Binding a helical surface of an MDMPI domain protein

The surface covered by the binder was made mostly of helices, edged by loops, and it mixed hydrophobic side chains with acidic and basic ones. It belonged to the MDMPI C-terminal domain-containing protein of Nocardiopsis dassonvillei, and the binder was a 65-residue miniprotein that met it with two helices. All structures and effects described here came from computation, not from experiment.

Target sequence: MGRALELPADLVADGVDEFLAFMLALGSGPPEGFEAVVCLRTADFGRAWTVVPSAGTWRTRPVAEDGATTTVEGTASDLMLLLRGRTGTSRVRVDGDALAALLSAAGTE

Starting binder: SSPREEKERALRRAIAEARRLRRRVRRLRRILEEDPDSEYYEELYKIAIELIKKILEIIVIALEN

Predicted complex (target, then binder):
Amino acid sequence: MGRALELPADLVADGVDEFLAFMLALGSGPPEGFEAVVCLRTADFGRAWTVVPSAGTWRTRPVAEDGATTTVEGTASDLMLLLRGRTGTSRVRVDGDALAALLSAAGTE
Amino acid sequence: SSPREEKERALRRAIAEARRLRRRVRRLRRILEEDPDSEYYEELYKIAIELIKKILEIIVIALEN
Repeated sequence: MGRALELPADLVADGVDEFLAFMLALGSGPPEGFEAVVCLRTADFGRAWTVVPSAGTWRTRPVAEDGATTTVEGTASDLMLLLRGRTGTSRVRVDGDALAALLSAAGTE
Repeated sequence: SSPREEKERALRRAIAEARRLRRRVRRLRRILEEDPDSEYYEELYKIAIELIKKILEIIVIALEN
């Protein structure tokens, strides 16, 4: 009578959501003059987020939106590791060049 | 107990704690939607940090496999 232990993708994706929607907005904000829009997608769970610079902060909407200049795709776990500075970009697919700015602000907790 | 059993027990505890933290975050966010002048913003910030840390711990434990 035991449960098989699997990593709950929904819980991990909720962690990504909390980080992007709440924690990032409370951080130091985007670099001066930063205007790029970054979309992140989970490969394993069908979640997406669009992160925009807005009034000196990062704002996140929990949907994919047209017009993103940079996209990042990976499993929820790989996105979390990336956002928390535990990996480089080798575990995710990146298209565009704005990710470094987002990751710099993500590391200022 | 075996190393595998210790890992599974640690993972179960971490998942259970993360689920408790998630419920608290969801409750605090609802409270703040109804009362945005509440002092609960600082509690939400603290609990959200704990949730994110616990989820990262879960991921790290799982990857050791």

The binder's first helix ran past the target's Leu5, Pro8, Leu11 and the acidic Asp10, Asp14 and Glu18. Its second helix stretched from the target's Phe22 and Leu26 to Val12, Met80 and Leu81. Each step made one or more replacements in the binder and compared the result with the working design, the best found up to that point.

Step 1. The Ile59Leu variant, modelled in complex with the target, was seemingly no different as a binder. On the second helix, leucine rested against the target's Val12, Ser77, Met80 and Leu81, just as isoleucine had. This largely hydrophobic site apparently accepted either branching pattern at the same volume. The starting binder remained the working design.

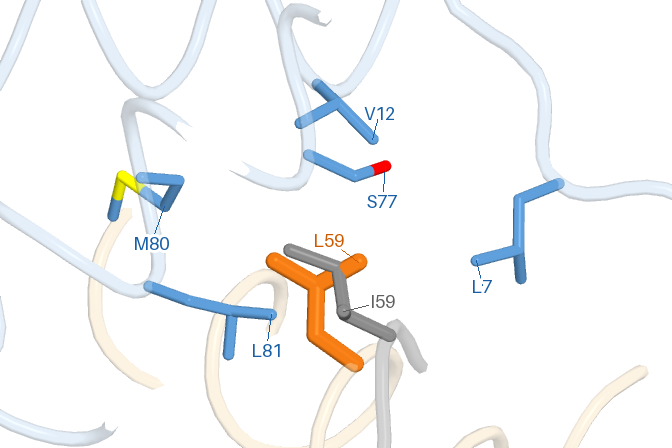
Ile59Leu near the target's Val12, Ser77, Met80 and Leu81, with the old side chain gray, the new one orange and target residues blue. In every panel, a dashed line is a polar contact in that particular model; some don't hold up in repeat predictions, and the text doesn't count them.

Step 2. With Leu56Asn, predicted affinity decreased. Leucine, on the second helix, had lain against the target's Arg84 and Arg86, whereas asparagine only grazed them and Leu81. Arginine has a hydrocarbon stem beneath its charged tip, and a polar amide was probably a poorer partner for those stems. Leucine was retained.

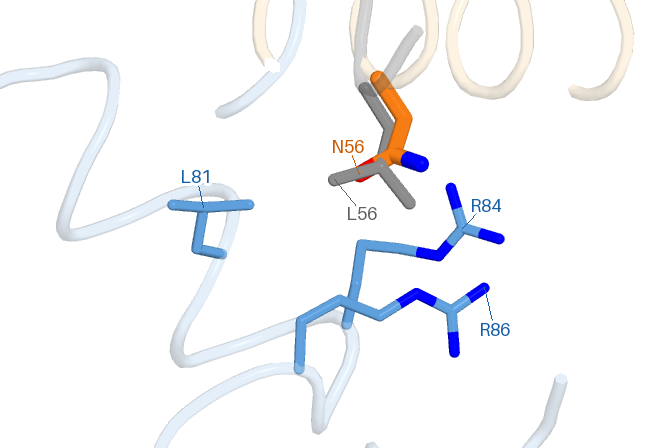
Leu56Asn beside the target's Leu81, Arg84 and Arg86.

Step 3. The computed effect of Leu51Phe on binding was positive. Leucine at this second-helix position had hardly reached the target's Glu18, but the phenyl ring spread across Leu11, Asp14, Gly15 and Glu18. Glycine has no side chain and leaves a hollow on a helix, which the ring plausibly filled. The binder's Ile55 also gained contact with the target's Met80. This variant became the working design.

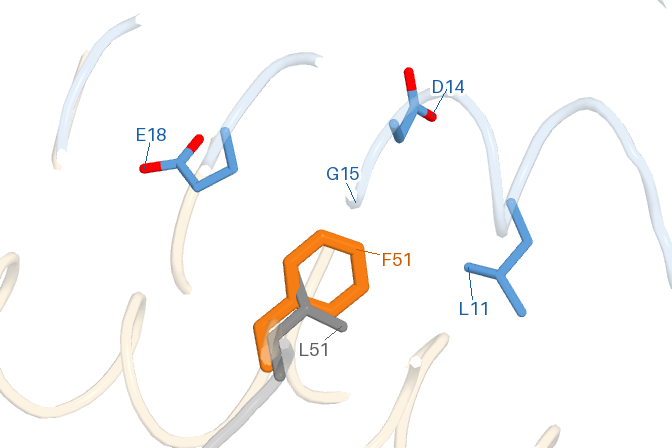
Leu51Phe with the target's Leu11, Asp14, Gly15 and Glu18.

Step 4. The variant carrying Arg19Trp, Phe51Val and Ile52Leu was predicted to bind far less tightly than the working design. Valine kept none of the ring's contacts. Leu52 exchanged the target's Phe19 for Phe22, and Trp19, on the first helix, touched the target's Asp10 as well as Leu11. The binder settled in a different position, losing the salt bridges from its Arg22 to Asp10 and its Arg26 to Asp14. Given step 3, removal of the ring was a likely contributor, though its share was not isolated. The set was dropped.

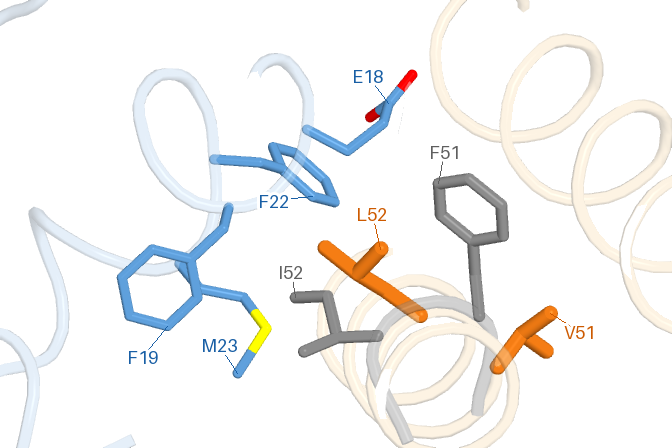
Ile52Leu and Phe51Val near the target's Glu18, Phe19, Phe22 and Met23, with the old binder overlaid on the new pose.

Step 5. Modelled with Leu11Gln, Tyr41Lys and Leu63Ile, the design appeared to be a weaker binder. The binder's Leu11 had nestled against the target's Leu5, which glutamine merely brushed. Lys41 gave up the tyrosine's contact with the target's Phe22, while position 63 stayed marginal. Polar side chains had replaced hydrophobic contacts at both ends of the interface, and either change could have been costly. None was kept.

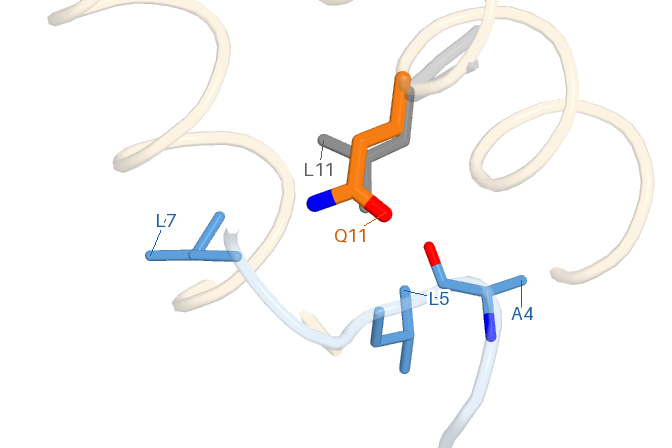
Leu11Gln beside the target's Ala4, Leu5 and Leu7.

Step 6. Arg19Trp, Tyr45Glu and Ala62Phe together lowered the predicted affinity. Trp19 still met the target's Leu11, and Phe62 added Glu6 to the alanine's contact with Leu7. Glu45, however, kept only the target's Leu26 and lost Phe22, and the binder's Arg22 no longer paired with Asp10. A carboxylate beside a hydrophobic patch may have been unfavorable, but the replacements could not be judged separately. The working design stood.

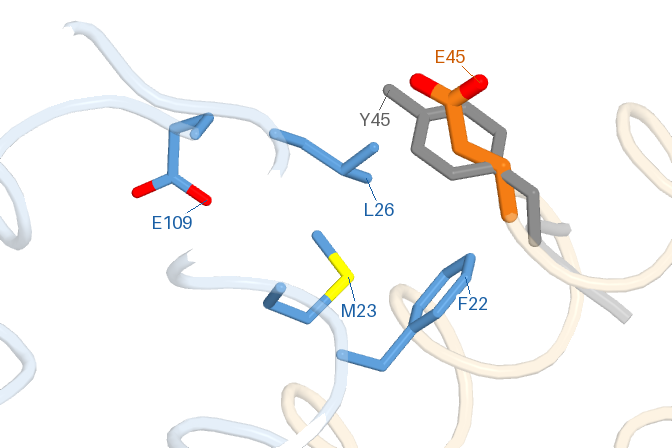
Tyr45Glu with the target's Phe22, Met23, Leu26 and Glu109.

Step 7. The predicted effect of Tyr41Phe was neutral. Phenylalanine, near the start of the second helix, preserved the contact with the target's Phe22 and also reached Leu26. The hydroxyl therefore seemed dispensable, and the added contact brought no clear benefit. Tyrosine stayed.

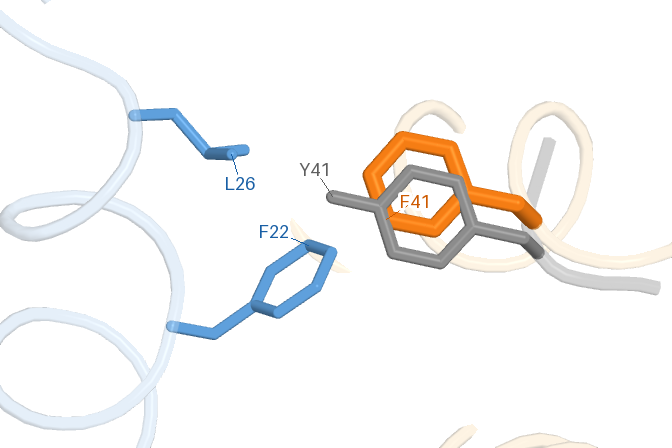
Tyr41Phe next to the target's Phe22 and Leu26.

Step 8. The Ile59Trp variant was expected to bind much less tightly than the working design. Tryptophan still touched the target's Ser77 and Leu81 and reached Leu7, but lost Val12 and Met80. The binder's Leu56 also parted from Arg86. Since leucine had been tolerated here, the indole was probably too bulky for a site suited to a medium aliphatic side chain. Isoleucine was retained.

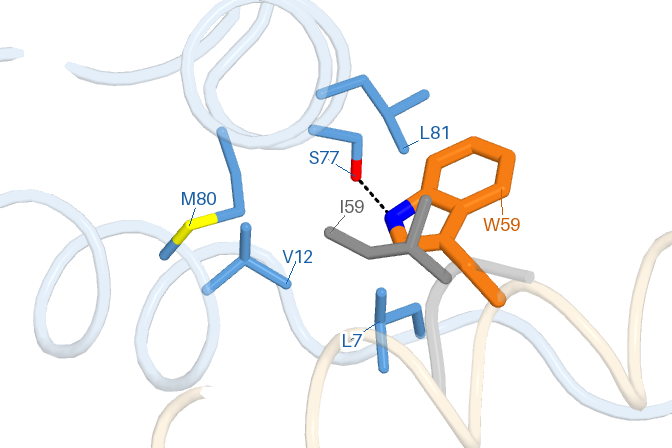
Ile59Trp among the target's Leu7, Val12, Ser77, Met80 and Leu81.

Step 9. A variant with Glu8Leu, Arg19Ala and Arg29Trp, all on the first helix, was seemingly a weaker binder in the model. Leu8 kept the contact with the target's Leu5, but Ala19 scarcely reached its Leu11. Trp29 traded a salt bridge to the target's Glu18 for a hydrogen bond and leaned on Phe22. Shortening residue 19 may have mattered, although no replacement was tested alone. The set was discarded.

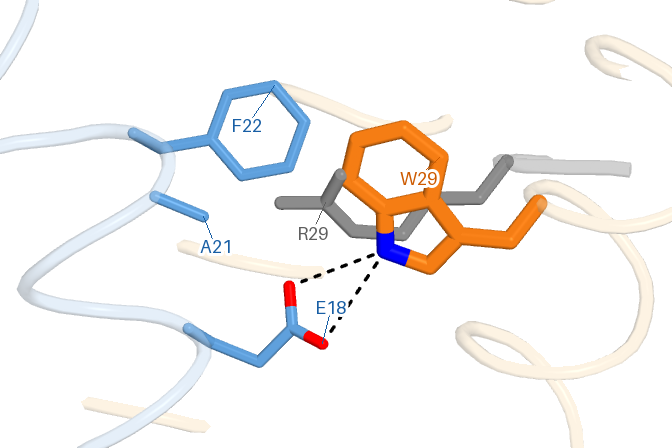
Arg29Trp near the target's Glu18, Ala21 and Phe22.

Step 10. With Arg22Lys, computed affinity fell below that of the working design. This first-helix arginine had formed salt bridges with the target's Asp10 and Asp14 while lying against Leu11. Lysine held only Asp14. The charge was unchanged, so in this setting the longer reach and broader tip of arginine probably made the difference. Arginine stayed.

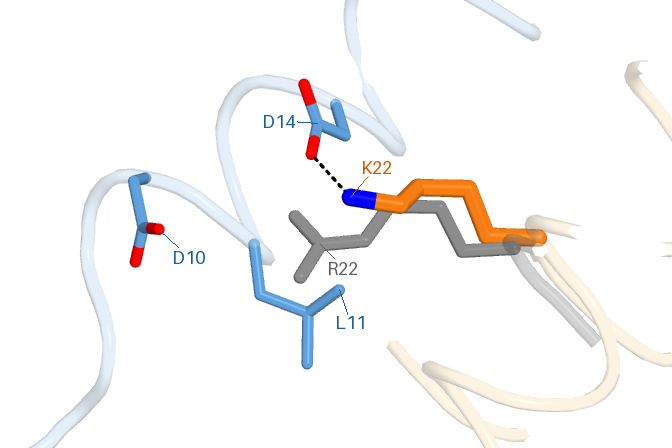
Arg22Lys with the target's Asp10, Leu11 and Asp14.

Step 11. Lys53His had a neutral effect on predicted binding. The lysine, on the second helix, had no lasting contact with the target, and histidine only skimmed its Arg84. The position seemed too peripheral for this change to matter, and it was not adopted.

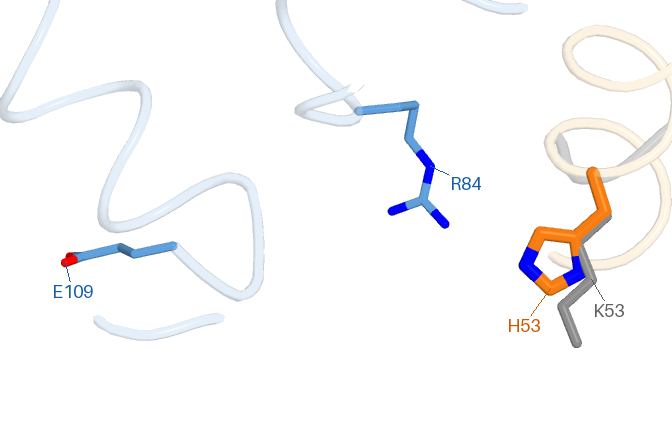
Lys53His near the target's Arg84 and Glu109.

Step 12. The Arg26Gln variant was predicted to bind about as tightly as the working design. Glutamine lost the first-helix arginine's salt bridge to the target's Asp14, while the binder's Arg29 gained one to Asp17. Either the new pair compensated or the old one had contributed little, as is common for exposed salt bridges. The working design was unchanged.

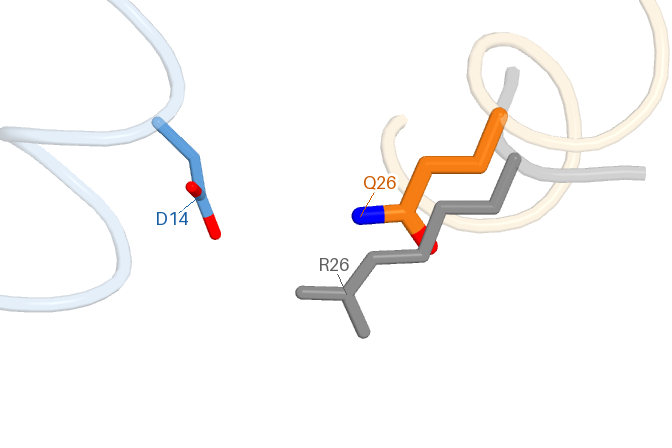
Arg26Gln beside the target's Asp14.

Step 13. In the modelled complex, Ile52Val seemed neither a stronger nor a weaker binder. Valine, in the middle of the second helix, kept the target's Glu18, Phe19 and Met23 and added Met80. The target's Phe22 lost contact with the binder's Ala48 but gained its Arg29. A slightly smaller aliphatic side chain apparently sufficed, but it was not carried forward.

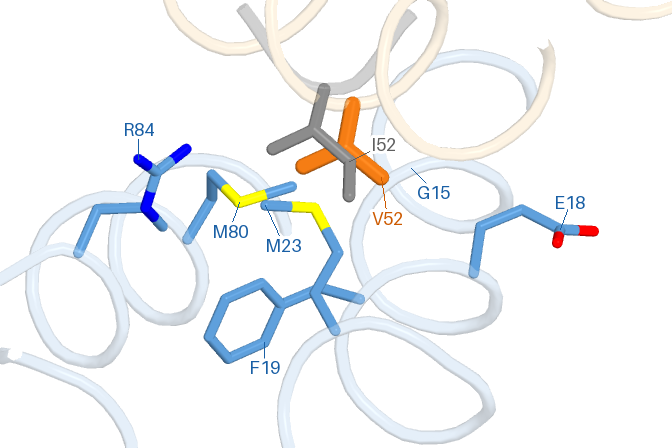
Ile52Val among the target's Gly15, Glu18, Phe19, Met23 and Met80.

Step 14. With Tyr45His, predicted affinity matched that of the working design. Histidine stayed against the target's Phe22 but lost Leu26. Set beside the glutamate of step 6, which had done the reverse, this suggested that a ring against Phe22 was the more useful contact, though that earlier variant had carried other changes. Tyrosine was kept.

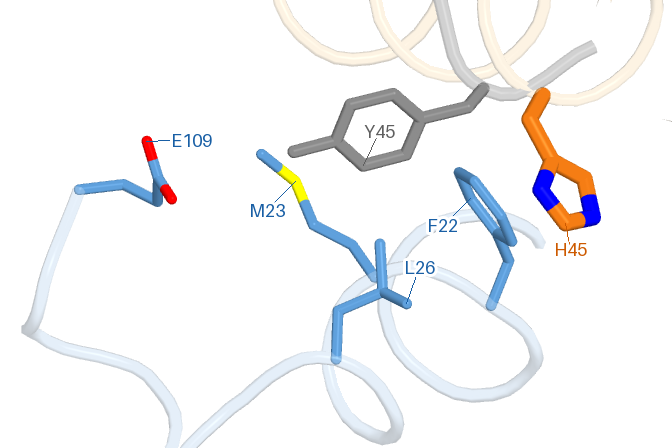
Tyr45His with the target's Phe22, Met23 and Leu26.

Step 15. The combined effect of Ala18Gly, Arg29His and Ile52Leu on computed binding was positive. Gly18, on the first helix, largely withdrew from the target's Leu11. His29 replaced the salt bridge to the target's Glu18 with a hydrogen bond and rested against both Glu18 and Phe22. Leu52 kept the target's Phe19 and moved from Glu18 and Met23 to Gly15, while the binder's Tyr45 picked up Met23. A closer fit along this target helix was a plausible cause, but no single replacement could be credited, and Leu52 had also been present in step 4. All three entered the working design.

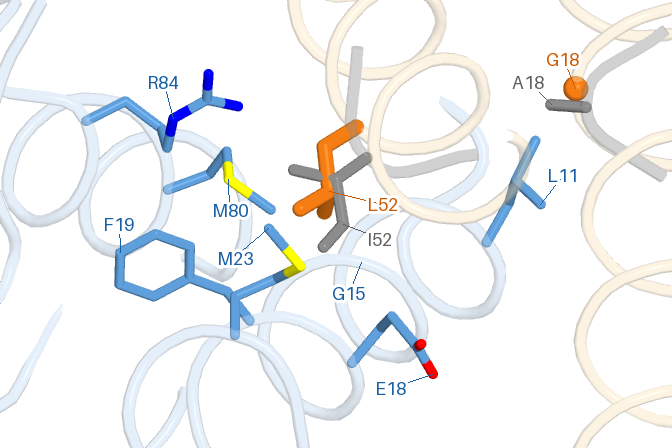
Ile52Leu and Ala18Gly near the target's Leu11, Gly15, Glu18, Phe19 and Met23.

Step 16. The variant with Arg22Lys, His29Lys and Ala48Val was predicted to bind about as tightly as the new working design. Lys22 touched the target's Asp14 without a salt bridge, and the binder's Arg26 lost its bridge too. Lys29 paired with the target's Glu18, and Val48 kept Phe22 while exchanging Glu18 for Met23. The binder's Arg19 took over the pairing with Asp10, which may have helped offset the cost seen in step 10. The set was not adopted.

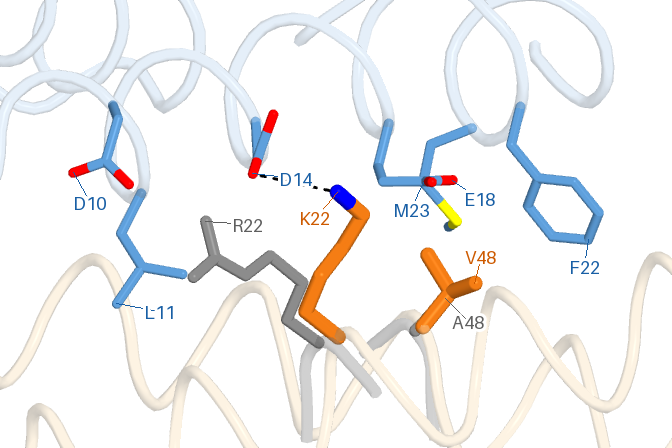
Arg22Lys and Ala48Val with the target's Asp10, Asp14, Glu18, Phe22 and Met23.

Step 17. Glu8Pro, Arg22Leu and Ile49Val gave a design that, in the model, was seemingly no different as a binder. Pro8 and Val49 preserved the contacts with the target's Leu5 and Met23, respectively. Leu22 lay against Asp14 but could form no salt bridge, and the binder's Arg19 again paired with Asp10. Arginine at position 22 thus seemed replaceable in a setting where a neighbor served that aspartate. These replacements were left out.

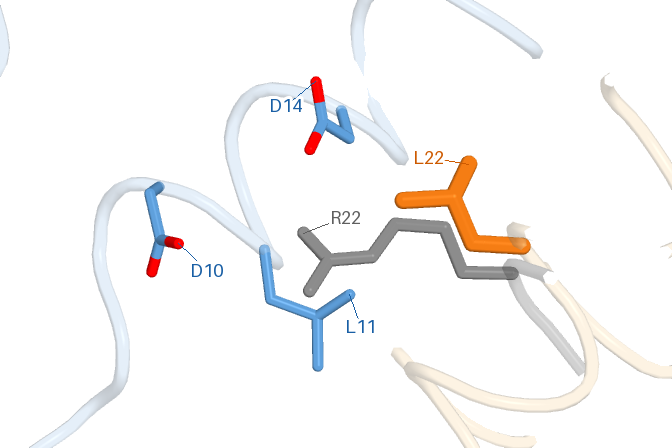
Arg22Leu beside the target's Asp10, Leu11 and Asp14.

The best design overall was that of step 15, carrying Ala18Gly, Arg29His, Leu51Phe and Ile52Leu. It was predicted to bind far better than the starting binder, and its interface was modelled with confidence.

Final binder: SSPREEKERALRRAIAEGRRLRRRVRRLHRILEEDPDSEYYEELYKIAIEFLKKILEIIVIALEN

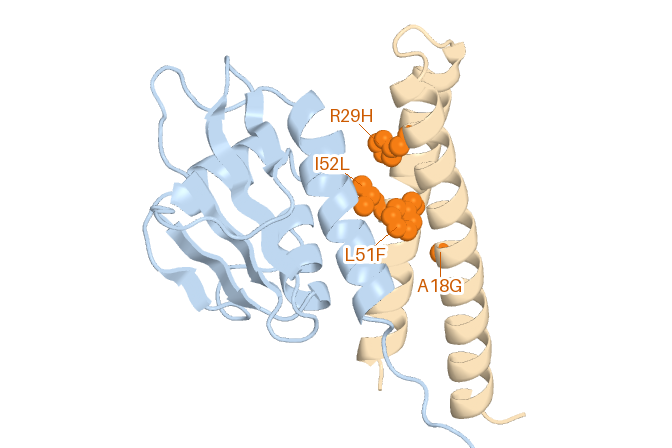
The final complex, with the target pale blue, the binder pale orange and the side chains that differ from the start as orange spheres.

For this target, the predictions favored a hydrophobic second helix. The clearest gain came from phenylalanine at binder position 51, over the target's Gly15. Position 59 suited isoleucine or leucine against Val12, Met80 and Leu81, position 56 suited leucine along Arg84 and Arg86, and position 52 accepted small to medium aliphatic side chains. Rings at positions 41 and 45 sat well near the target's Phe22 and Leu26.

On the first helix, the models favored an arginine able to reach the target's Asp10, from binder position 22 or possibly 19, while the salt bridge from position 26 was expendable. Histidine at 29 was favored as part of a set with Gly18 and Leu52. The predictions argued against tryptophan at 59, asparagine at 56 and lysine at 22 as a lone change. Less certainly, because these came in combinations, they argued against shrinking residue 51, removing Arg19, or placing glutamine at 11, lysine at 41 or glutamate at 45.